Nanobody substitutions against A-type ATP synthase subunit D

The target was subunit D of an A-type ATP synthase, part of the enzyme's central rotor. Its site was a largely helical surface where acidic and basic side chains lay among small hydrophobic patches. All structures and changes in binding described here came from prediction, not experiment.

Target sequence: MMALDIKPTRSELINLKRRIKQTENGYNLLKMKRDGLFHEFRTLLSDMIAAREELVGTYREAVQSIGLASAIEGGLAVKSAAIAIARHPDVEVTRRNIMGVVVPSVVGTNLTTSIDERGTGLIGGSAYIDEASDSYSTLVEKIVKAAEMEATLKRLLVEIEATKRRVNALEYVVIPQMEEARNFIQLRLEEMEREETFRLKRFKNK

Starting nanobody: QVQLVESGGGLVQVGGSLRLSCVVSGSISSSSVMGWYRQAPGKRREMVADIYSSGFAYYAGSVKGRFTISRDNAKKTSYLQMNNVKPEDTGVYYCRLYSGKSYWGQGTQVTVSS

Predicted complex (target, then binder):
């Protein structure tokens, strides 16, 4: 708490009581923040489970599409089409705020291609290879979404743990220490007032 | 059987607004994902927005800030609010539900005119 190298005074008591009240207000606000962050975390965790389930399903659909394309067009044609694709997917990361926690907001770019951008040629192209390409583009989009959710969950968890530590410190250490200091000062002031009253009584009686 | 019915498509002027709806019939799992895709003339179908049962939404970069997806879990309905529409938003909009597998609606035409 502090070293008590100054005399207890009424002014010191009033100041300490004010600080205790301010600290209690901050404690209550931190508890509300903790509860709110935990609610957001639980909600997003539920969504992450749904997103992961969808990702597995999307992967299965993509694998089936490439299998069908290979069966109909031959594996060499599919491999040739894959080699002809010249562009790479990219992502843009921005920021958003959840209850004071800055988390990533991720947007994929170049994740899907138009018919003329695939490098497979429009004349003589295969609908099966095109469908497989669309399926894998969708898969990459879902991976980006899942990565955003995971990054957000990690940031929220870190802040939740930090907030919990601050709440516990205020509740079990800081506030009790301030209350002990308040009680000590009150006792000392009562002792000093009793001493002064006794001294005045002796002076008046004689 | 799961069936999806879109509504709300039509003609809209550049800068205007339009609201699409999709009603799902049949059983939906608690982990379902609802979304909207679109297909413009001469282009492949692309994702526009996804929304989870909690209300968490994810948007394609081309529509982020202009479109808003929402869902009513009790009515098994998703909504796509399209604001500040552009000519490139023209196309057929498809409702999608992922619940164990992908389900698709028949599509609704949106045409943006000058």
């Amino acid at each position: 708490m502090m070293a008590l190298d100054i005399k207890p005074t009424r002014s010191e008591l009033i100041n300490l009581k004010r600080r205790i009240k301010q600290t209690e207000n901050g404690y209550n606000l931190l508890k509300m923040k903790r509860d709110g962050l935990f609610h957001e975390f639980r909600t997003l965790l539920s969504d992450m489970i749904a997103a992961r389930e969808e990702l597995v399903g999307t992967y299965r659909e993509a694998v089936q599409s490439i299998g069908l394309a290979s069966a109909i067009e031959g594996g060499l044609a599919v491999k040739s089409a894959a080699i002809a694709i010249a562009r790479h997917p990219d992502v843009e990361v921005t920021r958003r705020n959840i209850m004071g926690v800055v988390v990533p907001s991720v947007v994929g770019t170049n994740l899907t291609t138009s018919i003329d951008e695939r490098g497979t040629g429009l004349i003589g192209g295969s609908a099966y290879i095109d469908e497989a390409s669309d399926s894998y583009s969708t898969l990459v989009e879902k991976i980006v979404k899942a990565a955003e959710m995971e990054a957000t969950l990690k940031r929220l968890l870190v802040e939740i743990e930090a907030t919990k530590r601050r709440v516990n410190a205020l509740e079990y250490v800081v506030i009790p220490q301030m209350e002990e200091a308040r009680n000590f000062i009150q006792l000392r002031l009562e002792e000093m007032e009793r001493e002064e009253t006794f001294r005045l009584k002796r002076f008046k009686n004689k | 059987q799961v069936q999806l019915v879109e509504s709300g498509g039509g003609l809209v002027q550049v800068g205007g607004s339009l609201r699409l709806s999709c009603v799902v019939s049949g059983s939906i799992s608690s982990s379902s994902v609802m979304g909207w895709y679109r297909q413009a003339p001469g282009k492949r179908r692309e994702m526009v927005a996804d929304i989870y049962s909690s209300g968490f939404a994810y948007y394609a970069g081309s529509v982020k800030g202009r479109f808003t997806i929402s869902r009513d879990n009790a009515k098994k309905t998703s909504y796509l609010q399209m604001n500040n529409v552009k000519p490139e938003d023209t196309g057929v909009y498809y409702c999608r539900l992922y619940s164990g597998k992908s389900y698709w609606g028949q599509g609704t035409q949106v045409t943006v005119s000058s």

Numbering is sequential along each chain, not by an antibody scheme. Each step altered the nanobody and was compared with the best design so far, initially the starting one.

The first step combined D to S at position 50, in CDR2, with Y to F at position 58. D50 formed salt bridges with target K142 and K145, despite lying near target E54, and Y58 rested against K145. The pair was predicted to destabilize the complex greatly. No reliable pose emerged; lost charge pairing was a plausible cause, though the missing hydroxyl may also have mattered.

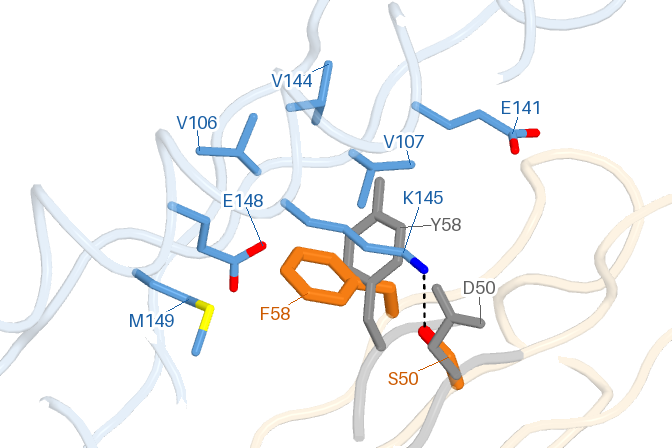
Positions 50 (D to S) and 58 (Y to F) near target E141 and K145, with old side chains gray, new ones orange and target residues blue. In every panel, a dashed line is a polar contact in that particular model; the text follows the consensus of the predictions, so the two can differ.

Next came Y to R at position 98, in CDR3, where the ring lay against target E54. This was predicted to destabilize the complex. The variant could not be placed confidently, so why an attractive charge did not help remained unclear.

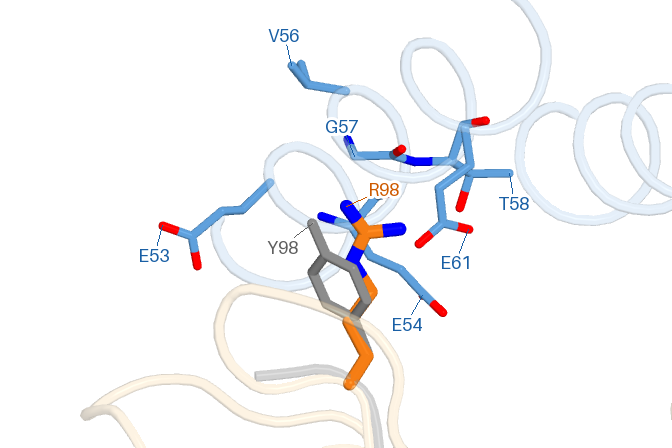
Y to R at position 98, overlaid on the earlier pose near target E53 and E54.

Y to K at position 52 replaced a CDR2 ring that touched target D47, A50, A51 and M149 and hydrogen-bonded to K145. The prediction was a less stable complex, with an uncertain pose. A flexible, charged chain probably could not cover that partly nonpolar patch.

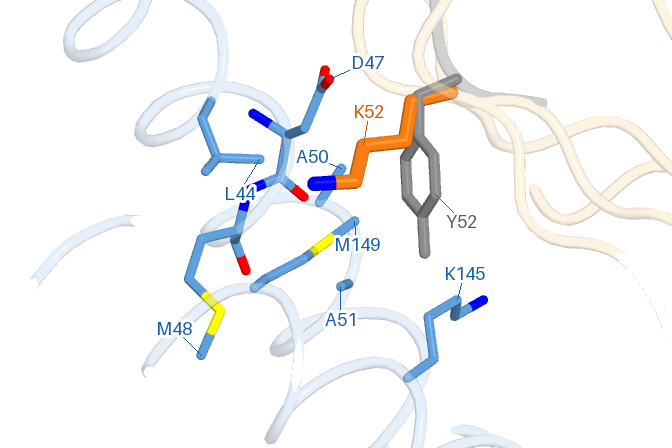
Y to K at position 52, overlaid on the earlier pose near target D47, K145 and M149.

Another step joined S to A at position 31, V to L at 33, S to E at 54 and Y to L at 98. S31 hydrogen-bonded to target E53 and S54 to target D47, while V33 grazed target A50 and E54, and Y98 touched E54. Together they were predicted to destabilize the complex. Without a dependable pose, repulsion between the new glutamate and D47 was just one possibility.

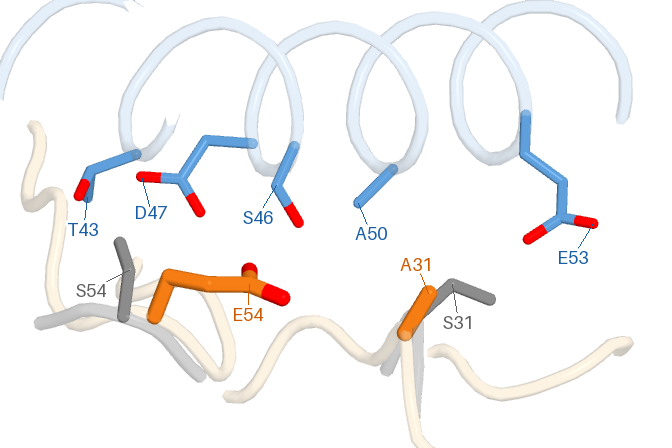
Positions 54 (S to E) and 31 (S to A), overlaid on the earlier pose near target D47 and E53.

S to G at position 31 removed the CDR1 hydroxyl that bonded to target E53. Destabilization was predicted, and the pose was unresolved. Losing that bond or loosening the loop could have been responsible.

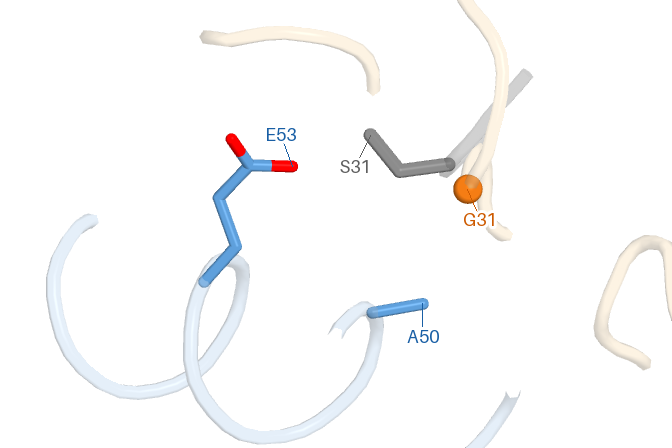
S to G at position 31, overlaid on the earlier pose near target A50 and E53.

Then came D to N at position 50, Y to D at 52, and S to D at both 54 and 102. D50 paired with the target's lysines, Y52 and S54 met target D47, and S102 had no steady partner. The set was predicted to destabilize the complex severely. No trustworthy pose remained, perhaps because acids now crowded D47 while the lysines lost their partner.

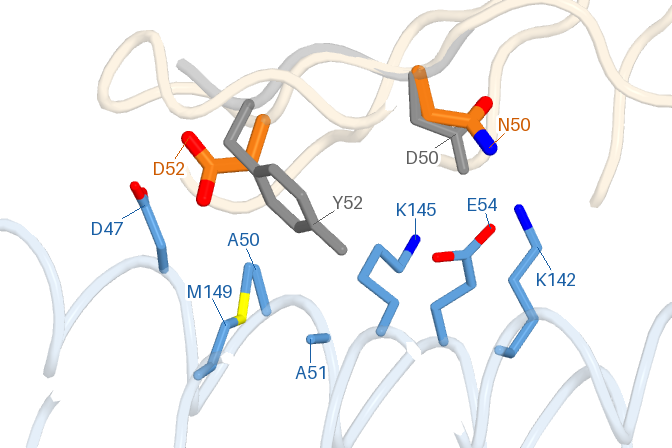
Positions 52 (Y to D) and 50 (D to N), overlaid on the earlier pose near target D47, K142 and K145.

The following step made D to E at position 50, Y to F at 52, K to N at 101 and S to K at 102. D50 and Y52 both bonded to target K145; the others made no lasting contact. A large destabilization was predicted, with no settled pose. Keeping the charge and ring was not enough here, possibly because side-chain length and the hydroxyl mattered too.

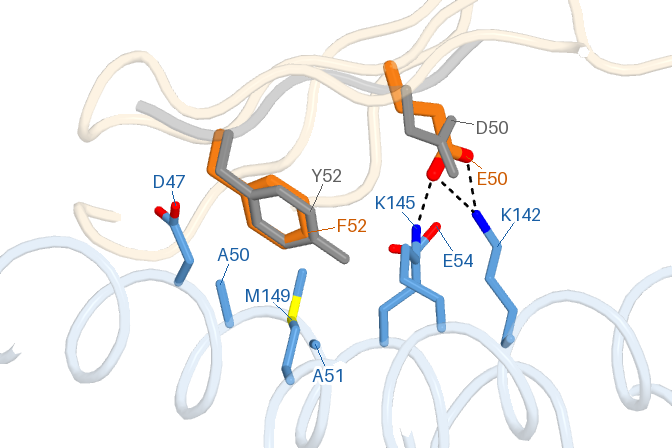
Positions 52 (Y to F) and 50 (D to E) near target K142, K145 and M149.

Y to I at position 52 and Y to D at 98 replaced the rings lying on target A50 and A51 and on target E54, respectively. The complex was predicted to be strongly destabilized. The pose was uncertain, but less packing and an acid facing E54 were both plausible costs.

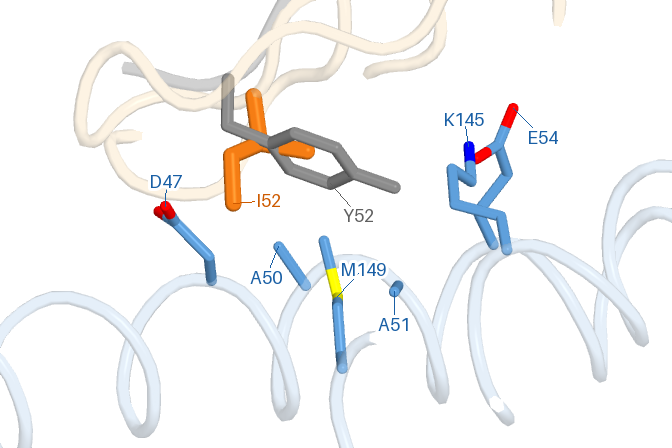
Y to I at position 52, overlaid on the earlier pose near target A50, A51 and M149.

D to N at position 50 was then combined with S to T at 54, R to M at 96 and S to G at 102. The nanobody's R96 paired with target E54 near K142, complementing D50's bridges to the lysines; S54 bonded to target D47, and S102 was free. This was predicted to destabilize the complex sharply. No pose was convincing, and neutralizing both charges may have dismantled the network.

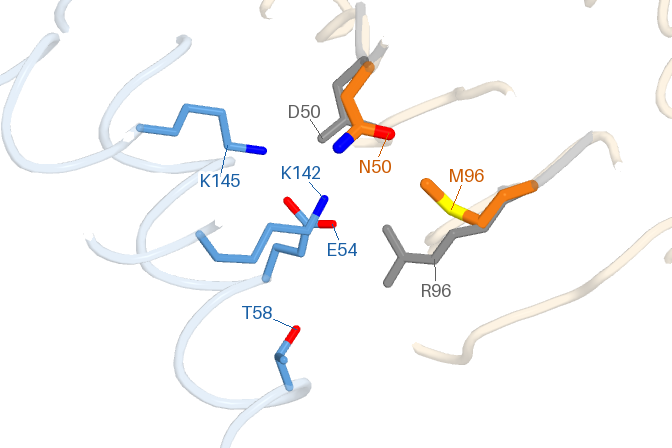
Positions 96 (R to M) and 50 (D to N), overlaid on the earlier pose near target E54, K142 and K145.

R to L at position 96 tested the partner of target E54 on its own. The predicted destabilization was large. Although the pose was unresolved, this suggested that the salt bridge outweighed any repulsion from target K142.

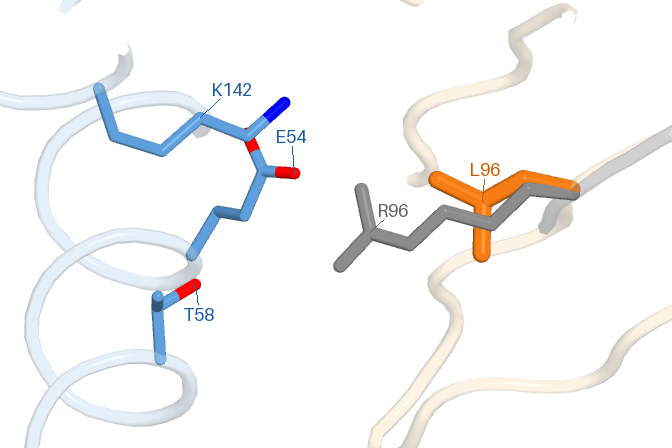
R to L at position 96, overlaid on the earlier pose near target E54 and K142.

Next were S to T at position 54, R to E at 96, Y to H at 98 and K to D at 101. S54 met target T43 and D47, R96 and Y98 met target E54, and K101 had no regular partner. These were predicted to destabilize the complex heavily. No firm pose was found; reversing the charge opposite E54 was a likely contributor.

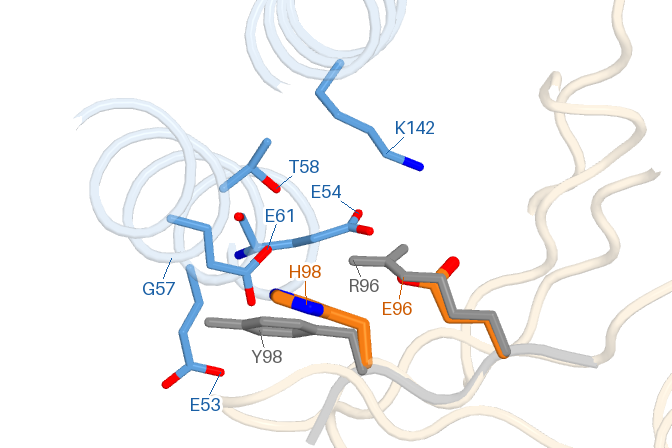
Positions 98 (Y to H) and 96 (R to E), overlaid on the earlier pose near target E54 and K142.

S to R at position 53 came with F to Y at 56. S53 had no steady contact, while F56 sat on target L44 and M149. The pair was predicted to stabilize the complex and was carried forward. Y56 kept that packing and added a hydrogen bond to target E148, and R53 brushed target D47. Either the hydroxyl or the added positive charge could have helped.

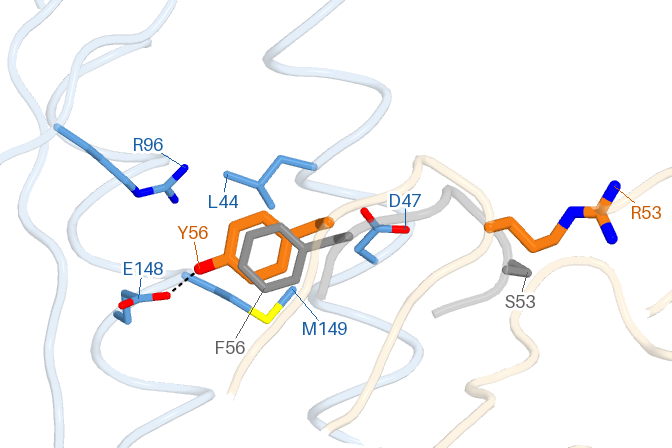
Positions 56 (F to Y) and 53 (S to R) near target L44, D47, E148 and M149.

S to A at position 54 removed a hydroxyl bonded to target D47. This was predicted to stabilize the complex, and it was kept. A54 touched target T43, and the backbone of nanobody residues 54 to 56 now hydrogen-bonded to D47. Y52 gained a bond to target E54 but left M149, and Y58 lost a bond to target E141. The small methyl group probably let the loop settle around D47.

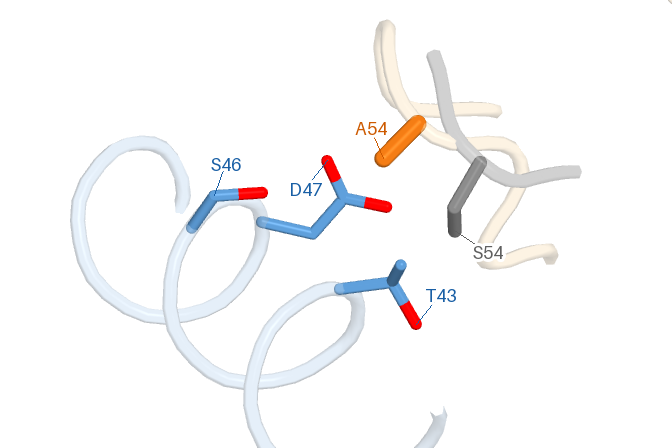
S to A at position 54 near target T43, S46 and D47.

V to L at position 33 was paired with Y to N at 58. V33 now touched target E54; Y58 lay on target K145 and E148 and bonded to the backbone of target V106. Predicted stability was essentially unchanged, so neither was kept. The pose shifted, with L33 still on E54 and N58 against target E141, K142 and K145. Nanobody R44 gained a salt bridge to target E131, while S31 and Y37 lost hydrogen bonds, apparently an even trade.

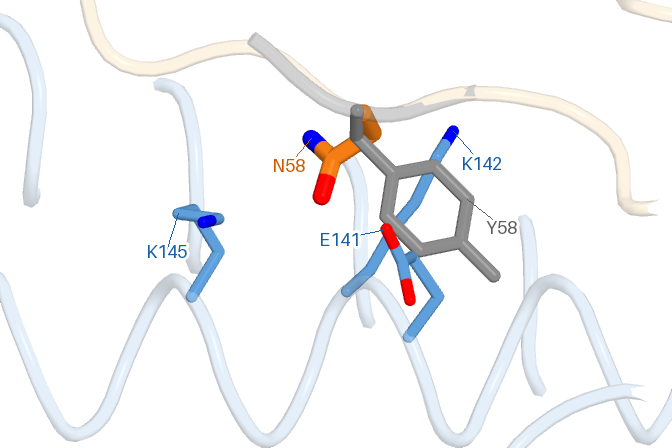
Y to N at position 58 near target E141, K142 and K145, with the old binder overlaid on the new pose.

V to L at position 33, beside target E54, was then tried alone. It was predicted to destabilize the complex greatly, leaving no credible pose. Since N58 had offset this cost, the larger leucine may have needed the shifted pose.

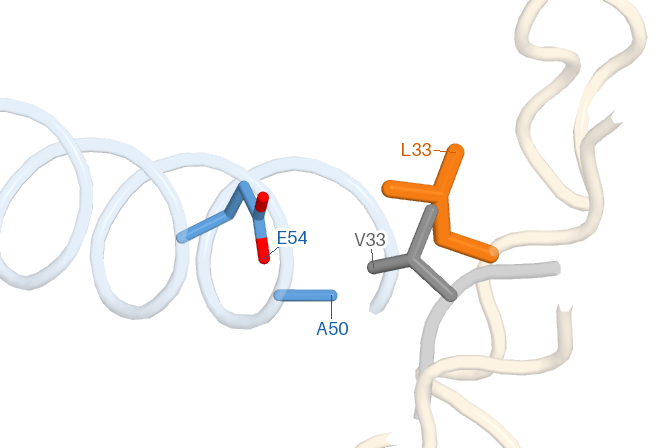
V to L at position 33 near target A50 and E54.

V to L at position 33 returned with A to T at 57. V33 touched target E54, and A57 had no steady contact. A large destabilization was predicted. L33 only grazed target K145, T57 found no partner, and Y52 regained target M149 but lost its bond to E54. Threonine apparently did not accommodate the leucine.

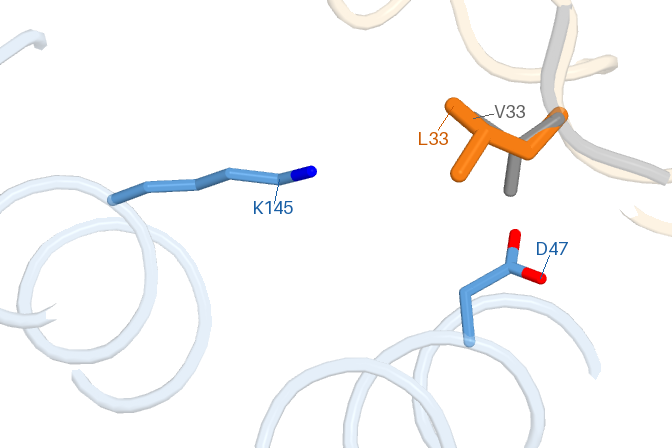
V to L at position 33 near target D47 and K145, with the old binder overlaid on the new pose.

S to N at position 32, which lacked a stable contact, accompanied V to L at 33, next to target E54. The complex was predicted to be much less stable. The pose was indeterminate, and N32 evidently did not compensate for the leucine.

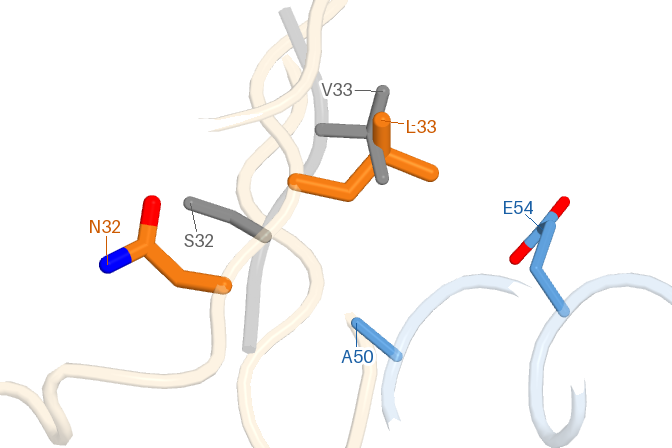
Positions 33 (V to L) and 32 (S to N) near target A50 and E54.

A further step combined S to N at position 32, V to L at 33, Y to N at 58 and Y to R at 98. S32 had no steady partner, V33 and Y98 touched target E54, and Y58 met target V106, K145 and E148. The combination was predicted to stabilize the complex and was kept. In a shifted pose, R98 lay along target E53 and formed a salt bridge with E54, which L33 also touched. N58 met target K142 and K145, and N32 skimmed target D47 and A50. S31 traded its bond to E53 for one to the backbone of target S46, and Y37 lost its bond to K142. The shift may have let R98 use its charge, though no single substitution could be credited.

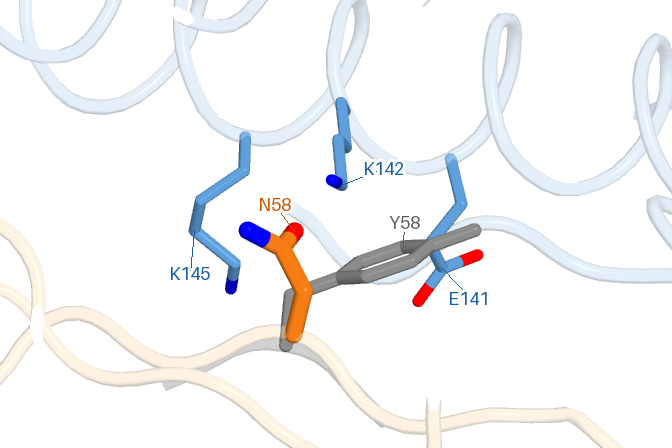
Y to N at position 58 near target E141, K142 and K145, with the old binder overlaid on the new pose.

This design was the best overall, carrying N32, L33, R53, A54, Y56, N58 and R98. Its complex was predicted to be far more stable than the starting one, with moderate confidence in the interface.

Final nanobody: QVQLVESGGGLVQVGGSLRLSCVVSGSISSSNLMGWYRQAPGKRREMVADIYRAGYANYAGSVKGRFTISRDNAKKTSYLQMNNVKPEDTGVYYCRLRSGKSYWGQGTQVTVSS

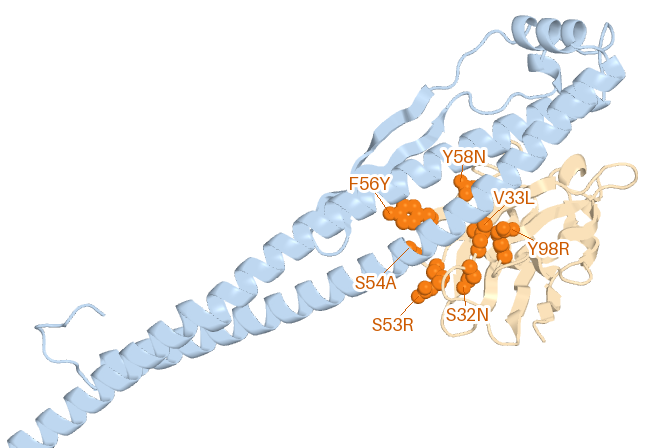
The final complex, with the target pale blue, the nanobody pale orange and side chains differing from the start as orange spheres.

For this target, the predictions favored matched charges around well-packed aromatic rings. Nanobody R96 paired with target E54, and D50 with target K142, while framework R44 and K64 reached target E131 and E141. Tyrosine suited position 52, over target A50, A51 and M149, and position 56, where it covered target L44 and M149 and finally hydrogen-bonded to target R96 and T152. Alanine at 54 suited a loop offering its backbone to target D47, and serine at 31 supplied a peripheral hydrogen bond.

The predictions argued against losing R96, Y52 or S31. Designs that replaced D50 or put acids opposite target D47 or E54 also fared poorly, though always with other substitutions present. L33 was tolerated only alongside N58, and R98 was favored only together with N32, L33 and N58, so those choices were best treated as a set.